Researcher: An arginine on a strand of the target, a PemK-like, MazF-like toxin from Paracoccaceae, meets several parts of this nanobody at once.

The target sequence is: MRDAAAVPAGTQVPAVGSVHGFRFSFGEQNIRYPHPGIVVMSRVGQKDGKTRCGVIALAITHSTQKTNWDNKDVLRIPVQELERMGLDTAEQWVCLFEQAVAYFPEDTKWIASAGSAHLGQASESFTSLVLEAWNDFRRSR

The starting nanobody is: DVQLQESGGGLVQAGGSLRLSCAASGSDTIYFLEGWWRQAPGKEREFVARIIDVVYITLADSVKGRFTISIDSAENTLALQMNRLKPEDTAVYYCFAVSYRDYWGQGTQVTVSS

The two are predicted to dock like this:
């Protein structure tokens, strides 16, 4: 829950745990199409006299590149979370190593399969697991 | 590039209080003041407190109930209120921010005398 007293009227501030489309770099290569991402940090600030919201989001993928990733580099999304997050029913993972740093909503991207730039919202319990996993990943690296 | 500056450190008697503050300057890049870490002489840097959102605050067990972390969105500053200080809290305290890369402050010394 964000501090409403610190947010000017009309400013769009995404909840931590919300899922939107973003462009992710994925290493040195620029990925040309957007992917779903789960918001793990959201802050309102001032830039050039304008109120803007910055976010960090972690990429969500169907990839099972086992030879390139350790199990601790990803977090499997429980099947019961997929629908609330606006994702398809295939097995999917949060990539703890792949983040987007972006302005919200200006830098969100349309996800063709979802027909939207906003897809859904993880439960509070799964959001907490994502944050814990992300923090653990950053401490171990 | 983002430059982080801590303030508010110093010498205090055990049982006393200090308030640390951290501000950022020097960059147009998106950054997020996230938390505080500390390092005592001869020890590894250890986690103290993190704030993701007002709902998602994490404190190290050793400081729970004594330290409070907050962020002032209007001033874009990160604060650490330290109460009931113990000699074991003596350390250099570092502000931490995340963006495309990690940013660390230069540190501020906190010394708690017995």
């Amino acid at each position: 829950m964000r501090d409403a007293a610190a947010v000017p009227a009309g400013t769009q501030v995404p909840a931590v745990g919300s899922v939107h489309g973003f462009r992710f770099s994925f290493g040195e290569q620029n990925i040309r199409y957007p992917h779903p991402g789960i918001v793990v940090m959201s802050r309102v600030g001032q830039k050039d006299g304008k109120t803007r919201c910055g976010v960090i989001a972690l990429a969500i993928t169907h990839s099972t590149q086992k030879t390139n990733w350790d199990n601790k580099d990803v977090l499997r999304i429980p099947v019961q979370e997929l629908e609330r997050m606006g994702l398809d029913t295939a097995e999917q993972w949060v990539c703890l190593f792949e983040q987007a740093v972006a302005y919200f909503p200006e830098d969100t991207k349309w996800i063709a399969s979802a027909g939207s730039a906003h897809l859904g919202q993880a439960s509070e319990s799964f959001t907490s697991l994502v944050l814990e996993a992300w923090n653990d990943f950053r401490r171990s690296r | 590039d983002v430059q982080l500056q801590e303030s508010g450190g110093g010498l205090v008697q055990a049982g006393g209080s200090l308030r640390l503050s951290c501000a950022a300057s020097g960059s147009d890049t998106i950054y997020f003041l996230e938390g505080w870490w500390r390092q005592a002489p001869g020890k590894e840097r250890e986690f103290v407190a993190r704030i993701i959102d007002v709902v998602y605050i994490t404190l190290a067990d050793s400081v729970k109930g004594r330290f409070t972390i907050s962020i002032d969105s209007a001033e874009n500053t990160l604060a650490l209120q330290m109460n009931r200080l113990k000699p074991e809290d003596t350390a250099v305290y570092y502000c931490f921010a995340v963006s495309y890369r990690d940013y660390w402050g230069q540190g501020t010394q906190v010394t708690v005398s017995s």

How do they fit together?

Modeller: That arginine is R43, numbering each chain sequentially rather than by an antibody scheme. The binder's CDR1 and CDR3 loops cover the target's strands, while CDR2 also reaches a helix. All structures and binding changes here are computed predictions, not measurements.

Researcher: With the best design so far as our reference, what does the binder mutation D to S at position 53 do?

Modeller: It is expected to help, and becomes the reference. In CDR2, D53 only grazes target V16, and serine makes no lasting contact, so the contacts don't explain the gain.

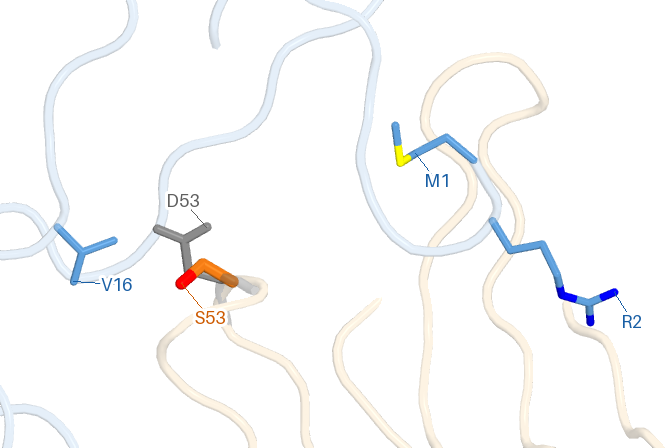
D to S at position 53, with the old side chain gray, the new one orange, and target M1, R2 and V16 blue. Here and below, any dashes link polar atoms that lie close in one sampled model; the text counts only contacts that most of the models share.

Researcher: And I to D at position 30, in CDR1?

Modeller: That is expected to hurt badly. I30 rests against target V101, A102 and Y103, whereas the variant cannot be placed reliably. This largely nonpolar patch probably resists burying a charge.

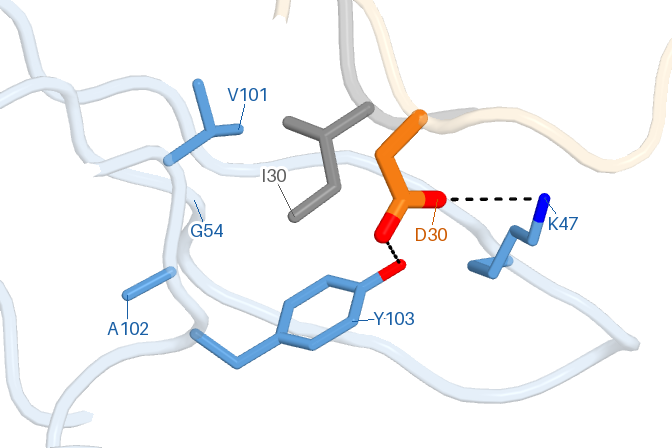
I to D at position 30, beside target K47, G54, V101, A102 and Y103.

Researcher: What about F to L at position 32?

Modeller: This mutation is expected to help, and is carried forward. Leucine keeps the ring's contacts with target M41, R43, G54, V55 and I56, and adds S42. Binder I52 and S73 gain hydrogen bonds to the backbone of target S42 and V44 respectively, though binder R50 loses target N135. A smaller side chain may let CDR1 settle closer.

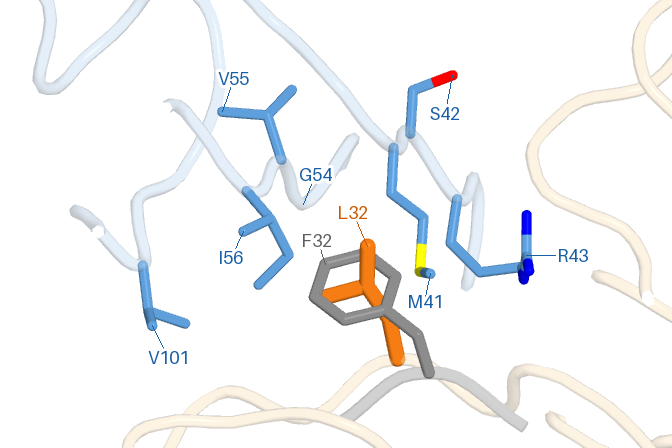
F to L at position 32, among target M41, S42, R43 and I56.

Researcher: Suppose we combine I to L at position 30, I to Y at position 52 and Y to R at position 56.

Modeller: Together they are expected to help, giving a new reference. Binder L30 adds target G54 to its contacts. Y52 keeps the backbone bonds to target S42 and R43, trading V16 and M41 for L131 and a hydrogen bond to N135. R56 still lies against target V16 and L131, adding a salt bridge to E124 and a hydrogen bond to S128. Polar tips on long side chains plausibly suit this helix, but no single mutation can take the credit.

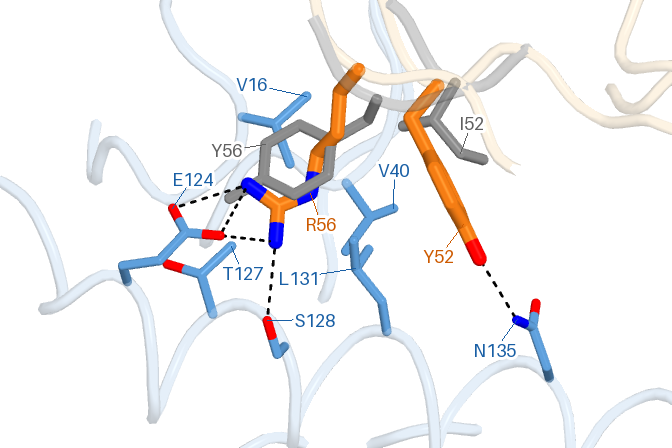
I to Y at position 52 and Y to R at position 56, near target E124, S128, L131 and N135.

Researcher: How about L to I at position 30, L to F at position 32 and R to Y at position 56?

Modeller: That set is expected to hurt. Position 30 loses target G54, position 32 loses target S42, and tyrosine touches target T127 but gives up the bonds to E124 and S128. Any of these losses could contribute.

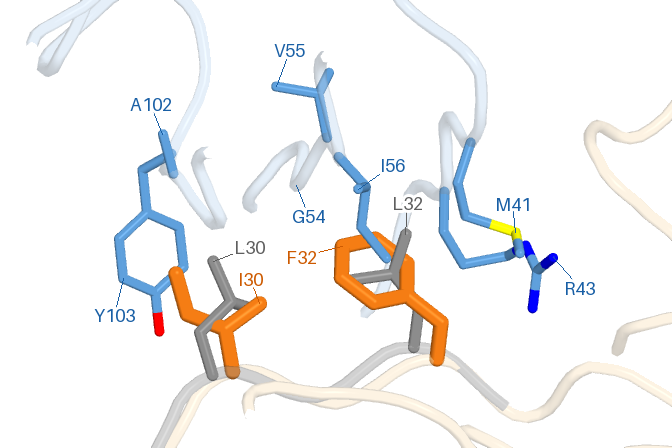
L to F at position 32 and L to I at position 30, near target M41, R43, I56 and Y103.

Researcher: Within CDR2, what of I to V at position 51, Y to P at position 52 and S to Q at position 53?

Modeller: They are expected to hurt severely. V51 still touches target R43 but loses its backbone bond, P52 keeps none of tyrosine's contacts, and Q53 only brushes the target. Proline lacks a backbone NH and may disrupt pairing with the strand, though its effect isn't isolated.

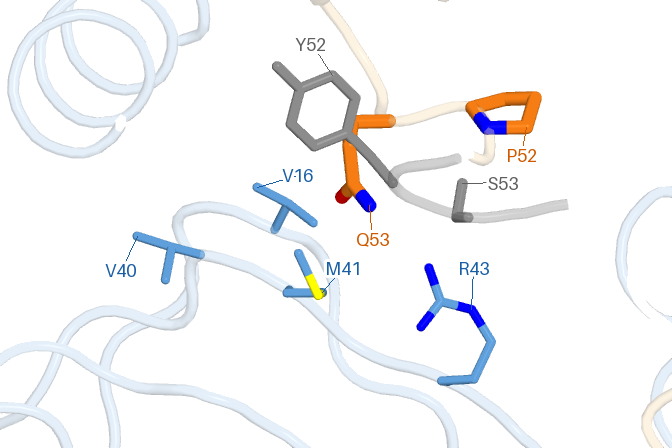
Y to P at position 52 and S to Q at position 53, with the old binder overlaid on the new pose near target V16, V40, M41 and R43.

Researcher: What happens with E to W at position 34?

Modeller: Tryptophan is expected to hurt greatly. Binder E34 lies against target M41 and forms a salt bridge with R138; the variant has no dependable pose. Lost charge pairing and added bulk are both plausible causes.

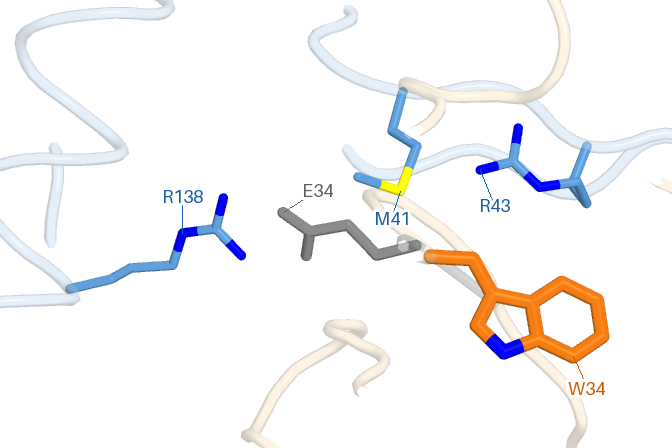
E to W at position 34, overlaid on the earlier pose near target M41, R43 and R138.

Researcher: And Y to M at position 52?

Modeller: It is expected to hurt. Methionine touches target M41 and keeps the S42 backbone pairing, but loses R43, L131 and N135. Binder R56 and Y100 also lose hydrogen bonds. Tyrosine's ring and hydroxyl seem better suited to spanning strand and helix.

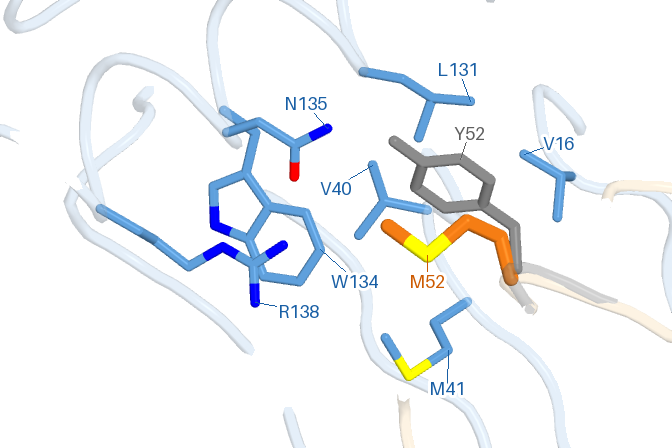
Y to M at position 52, near target M41, L131 and N135.

Researcher: Take R to Y at position 50, Y to L at position 52 and Y to G at position 100.

Modeller: This combination is expected to hurt a great deal. Y50 exchanges a like-charge approach to target R138 for a hydrogen bond to N135, while L52 loses the bonds to target R43 and N135. In CDR3, glycine gives up tyrosine's packing and hydrogen bond with target V101, and binder S99 loses its bond to target Q99. The blame can't be apportioned.

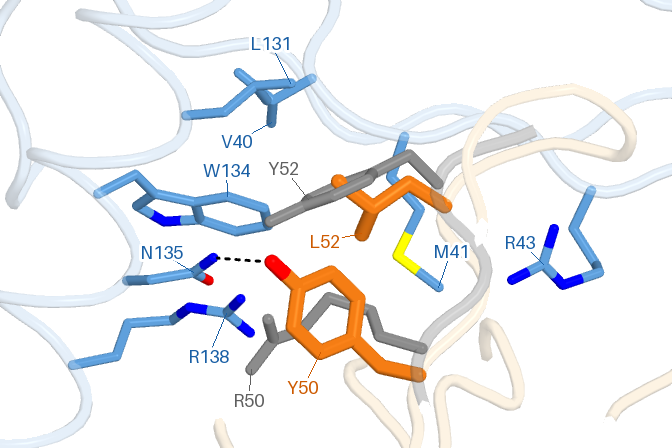
Y to L at position 52 and R to Y at position 50, near target M41, L131, N135 and R138.

Researcher: What about I to W at position 51, Y to M at position 52 and V to N at position 54?

Modeller: These are expected to hurt markedly. W51 keeps target R43 and adds D3, while N54 skims the target's N-terminus, where valine had no stable contact. M52 swaps target R43, L131 and N135 for M41 and W134. Methionine alone costs less, suggesting the other mutations add to the damage.

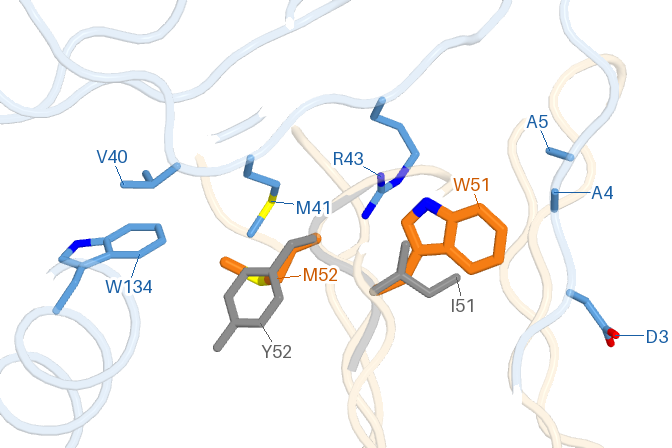
Y to M at position 52 and I to W at position 51, near target D3, M41, R43 and W134.

Researcher: And R to Y at position 50 alone?

Modeller: On its own it is expected to hurt badly. Tyrosine removes the positive charge near target R138 and rests on N135, while binder I51 stops packing against target R43. Relieving repulsion sounds favorable, and the contacts don't explain so large a loss.

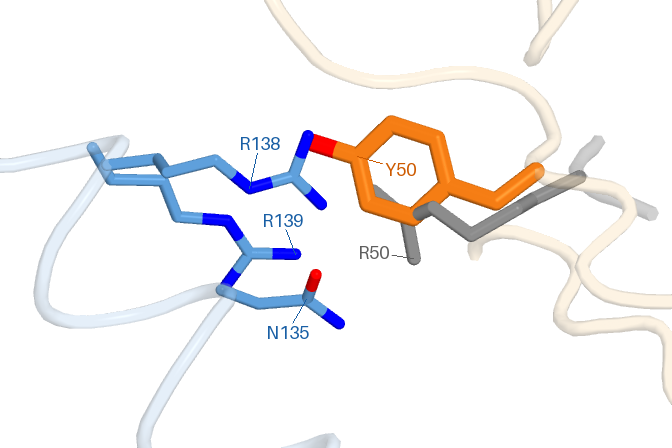
R to Y at position 50, beside target N135, R138 and R139.

Researcher: How do L to F at position 32, E to D at position 34 and I to T at position 57 fare?

Modeller: The trio is expected to hurt substantially. F32 loses target S42, D34 retains target M41 and the R138 salt bridge, and position 57 stays out of contact. Framework S73 and N76 lose packing against target V44 and Q46. A bulkier ring and shorter acid might together disturb the seating.

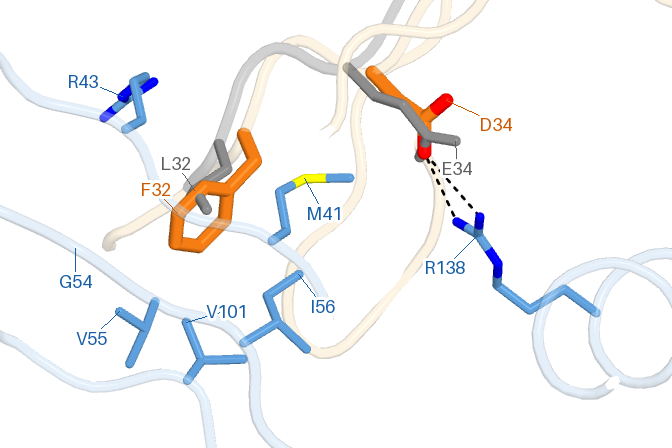
L to F at position 32 and E to D at position 34, near target M41, R43, I56 and R138.

Researcher: In CDR3, what does V to E at position 98 do?

Modeller: It is expected to hurt sharply. Valine sits against target I56; glutamate instead pairs with target R138. The pose shifts, and binder L30 leaves target G54, V101 and A102 for R43 and G45. The salt bridge apparently cannot repay the displaced packing.

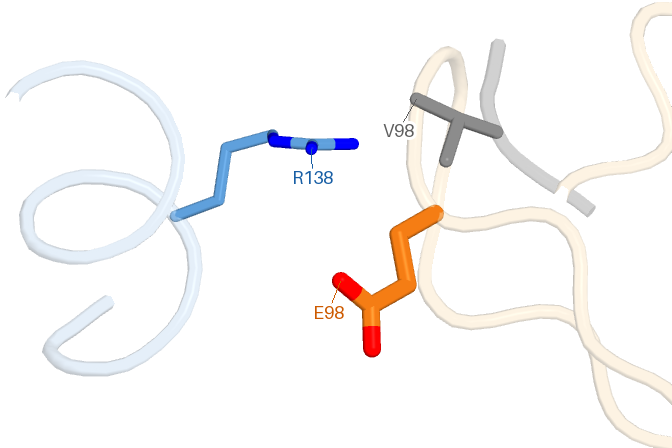
V to E at position 98, with the old binder overlaid on the new pose near target R138.

Researcher: And L to N at position 33?

Modeller: Asparagine is expected to hurt heavily, leaving the binder's placement uncertain. L33 makes a backbone hydrogen bond to target R43, which asparagine could also make, so leucine may instead matter for CDR1's shape.

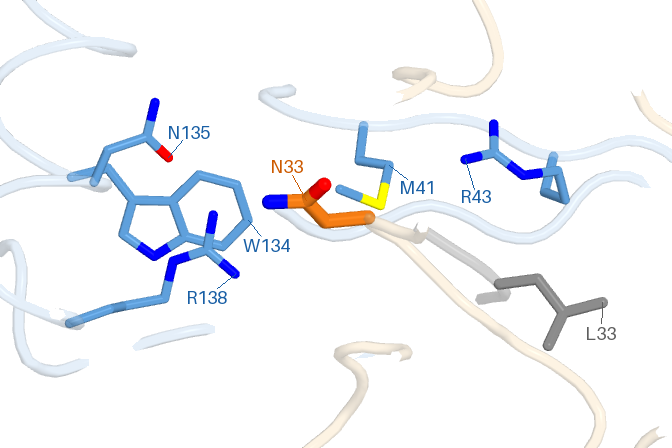
L to N at position 33, overlaid on the earlier pose near target M41, R43 and W134.

Researcher: What about L to Y at position 32?

Modeller: That is expected to hurt. Tyrosine gains target V101 and hydrogen bonds to the V55 and A102 backbone, but loses S42. Binder D28 also loses its salt bridge and backbone bond to target K47. As with phenylalanine, the ring may be too bulky.

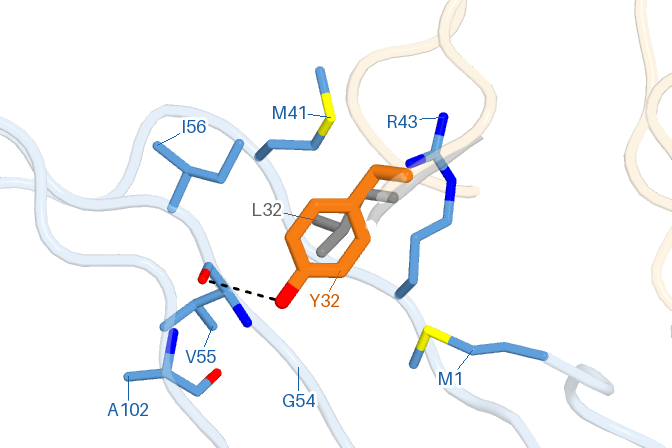
L to Y at position 32, among target M41, R43, V55 and A102.

Researcher: Which design comes out best?

Modeller: The reference carrying L30, L32, Y52, S53 and R56. It is predicted to bind far better than the start, with a confidently modelled interface.

Its sequence is: DVQLQESGGGLVQAGGSLRLSCAASGSDTLYLLEGWWRQAPGKEREFVARIYSVVRITLADSVKGRFTISIDSAENTLALQMNRLKPEDTAVYYCFAVSYRDYWGQGTQVTVSS

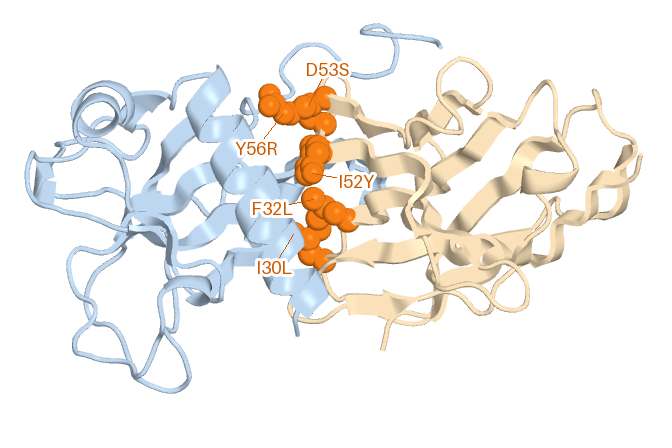
The final complex, with the target pale blue, the binder pale orange and side chains that differ from the start as orange spheres.

Researcher: So what does this target want from a binder?

Modeller: Along its strands, the predictions favor aliphatic side chains: binder L30 against target V101 to Y103, L32 against target M41 to R43, and V98 against target I56. They also favor keeping the backbone bonds from binder positions 33, 51 and 52 to target R43.

Toward the helix, they favor tyrosine at 52 for target L131 and N135, glutamate at 34 for target R138, and, for unclear reasons, arginine at 50. Binder R56, pairing with target E124, and Y100, on target V101, are supported only by combined mutations.

They disfavor acids at 30 or 98, aromatic rings at 32, tryptophan at 34 and asparagine at 33. An added hydrogen bond or salt bridge seems a poor trade when it costs established contacts elsewhere.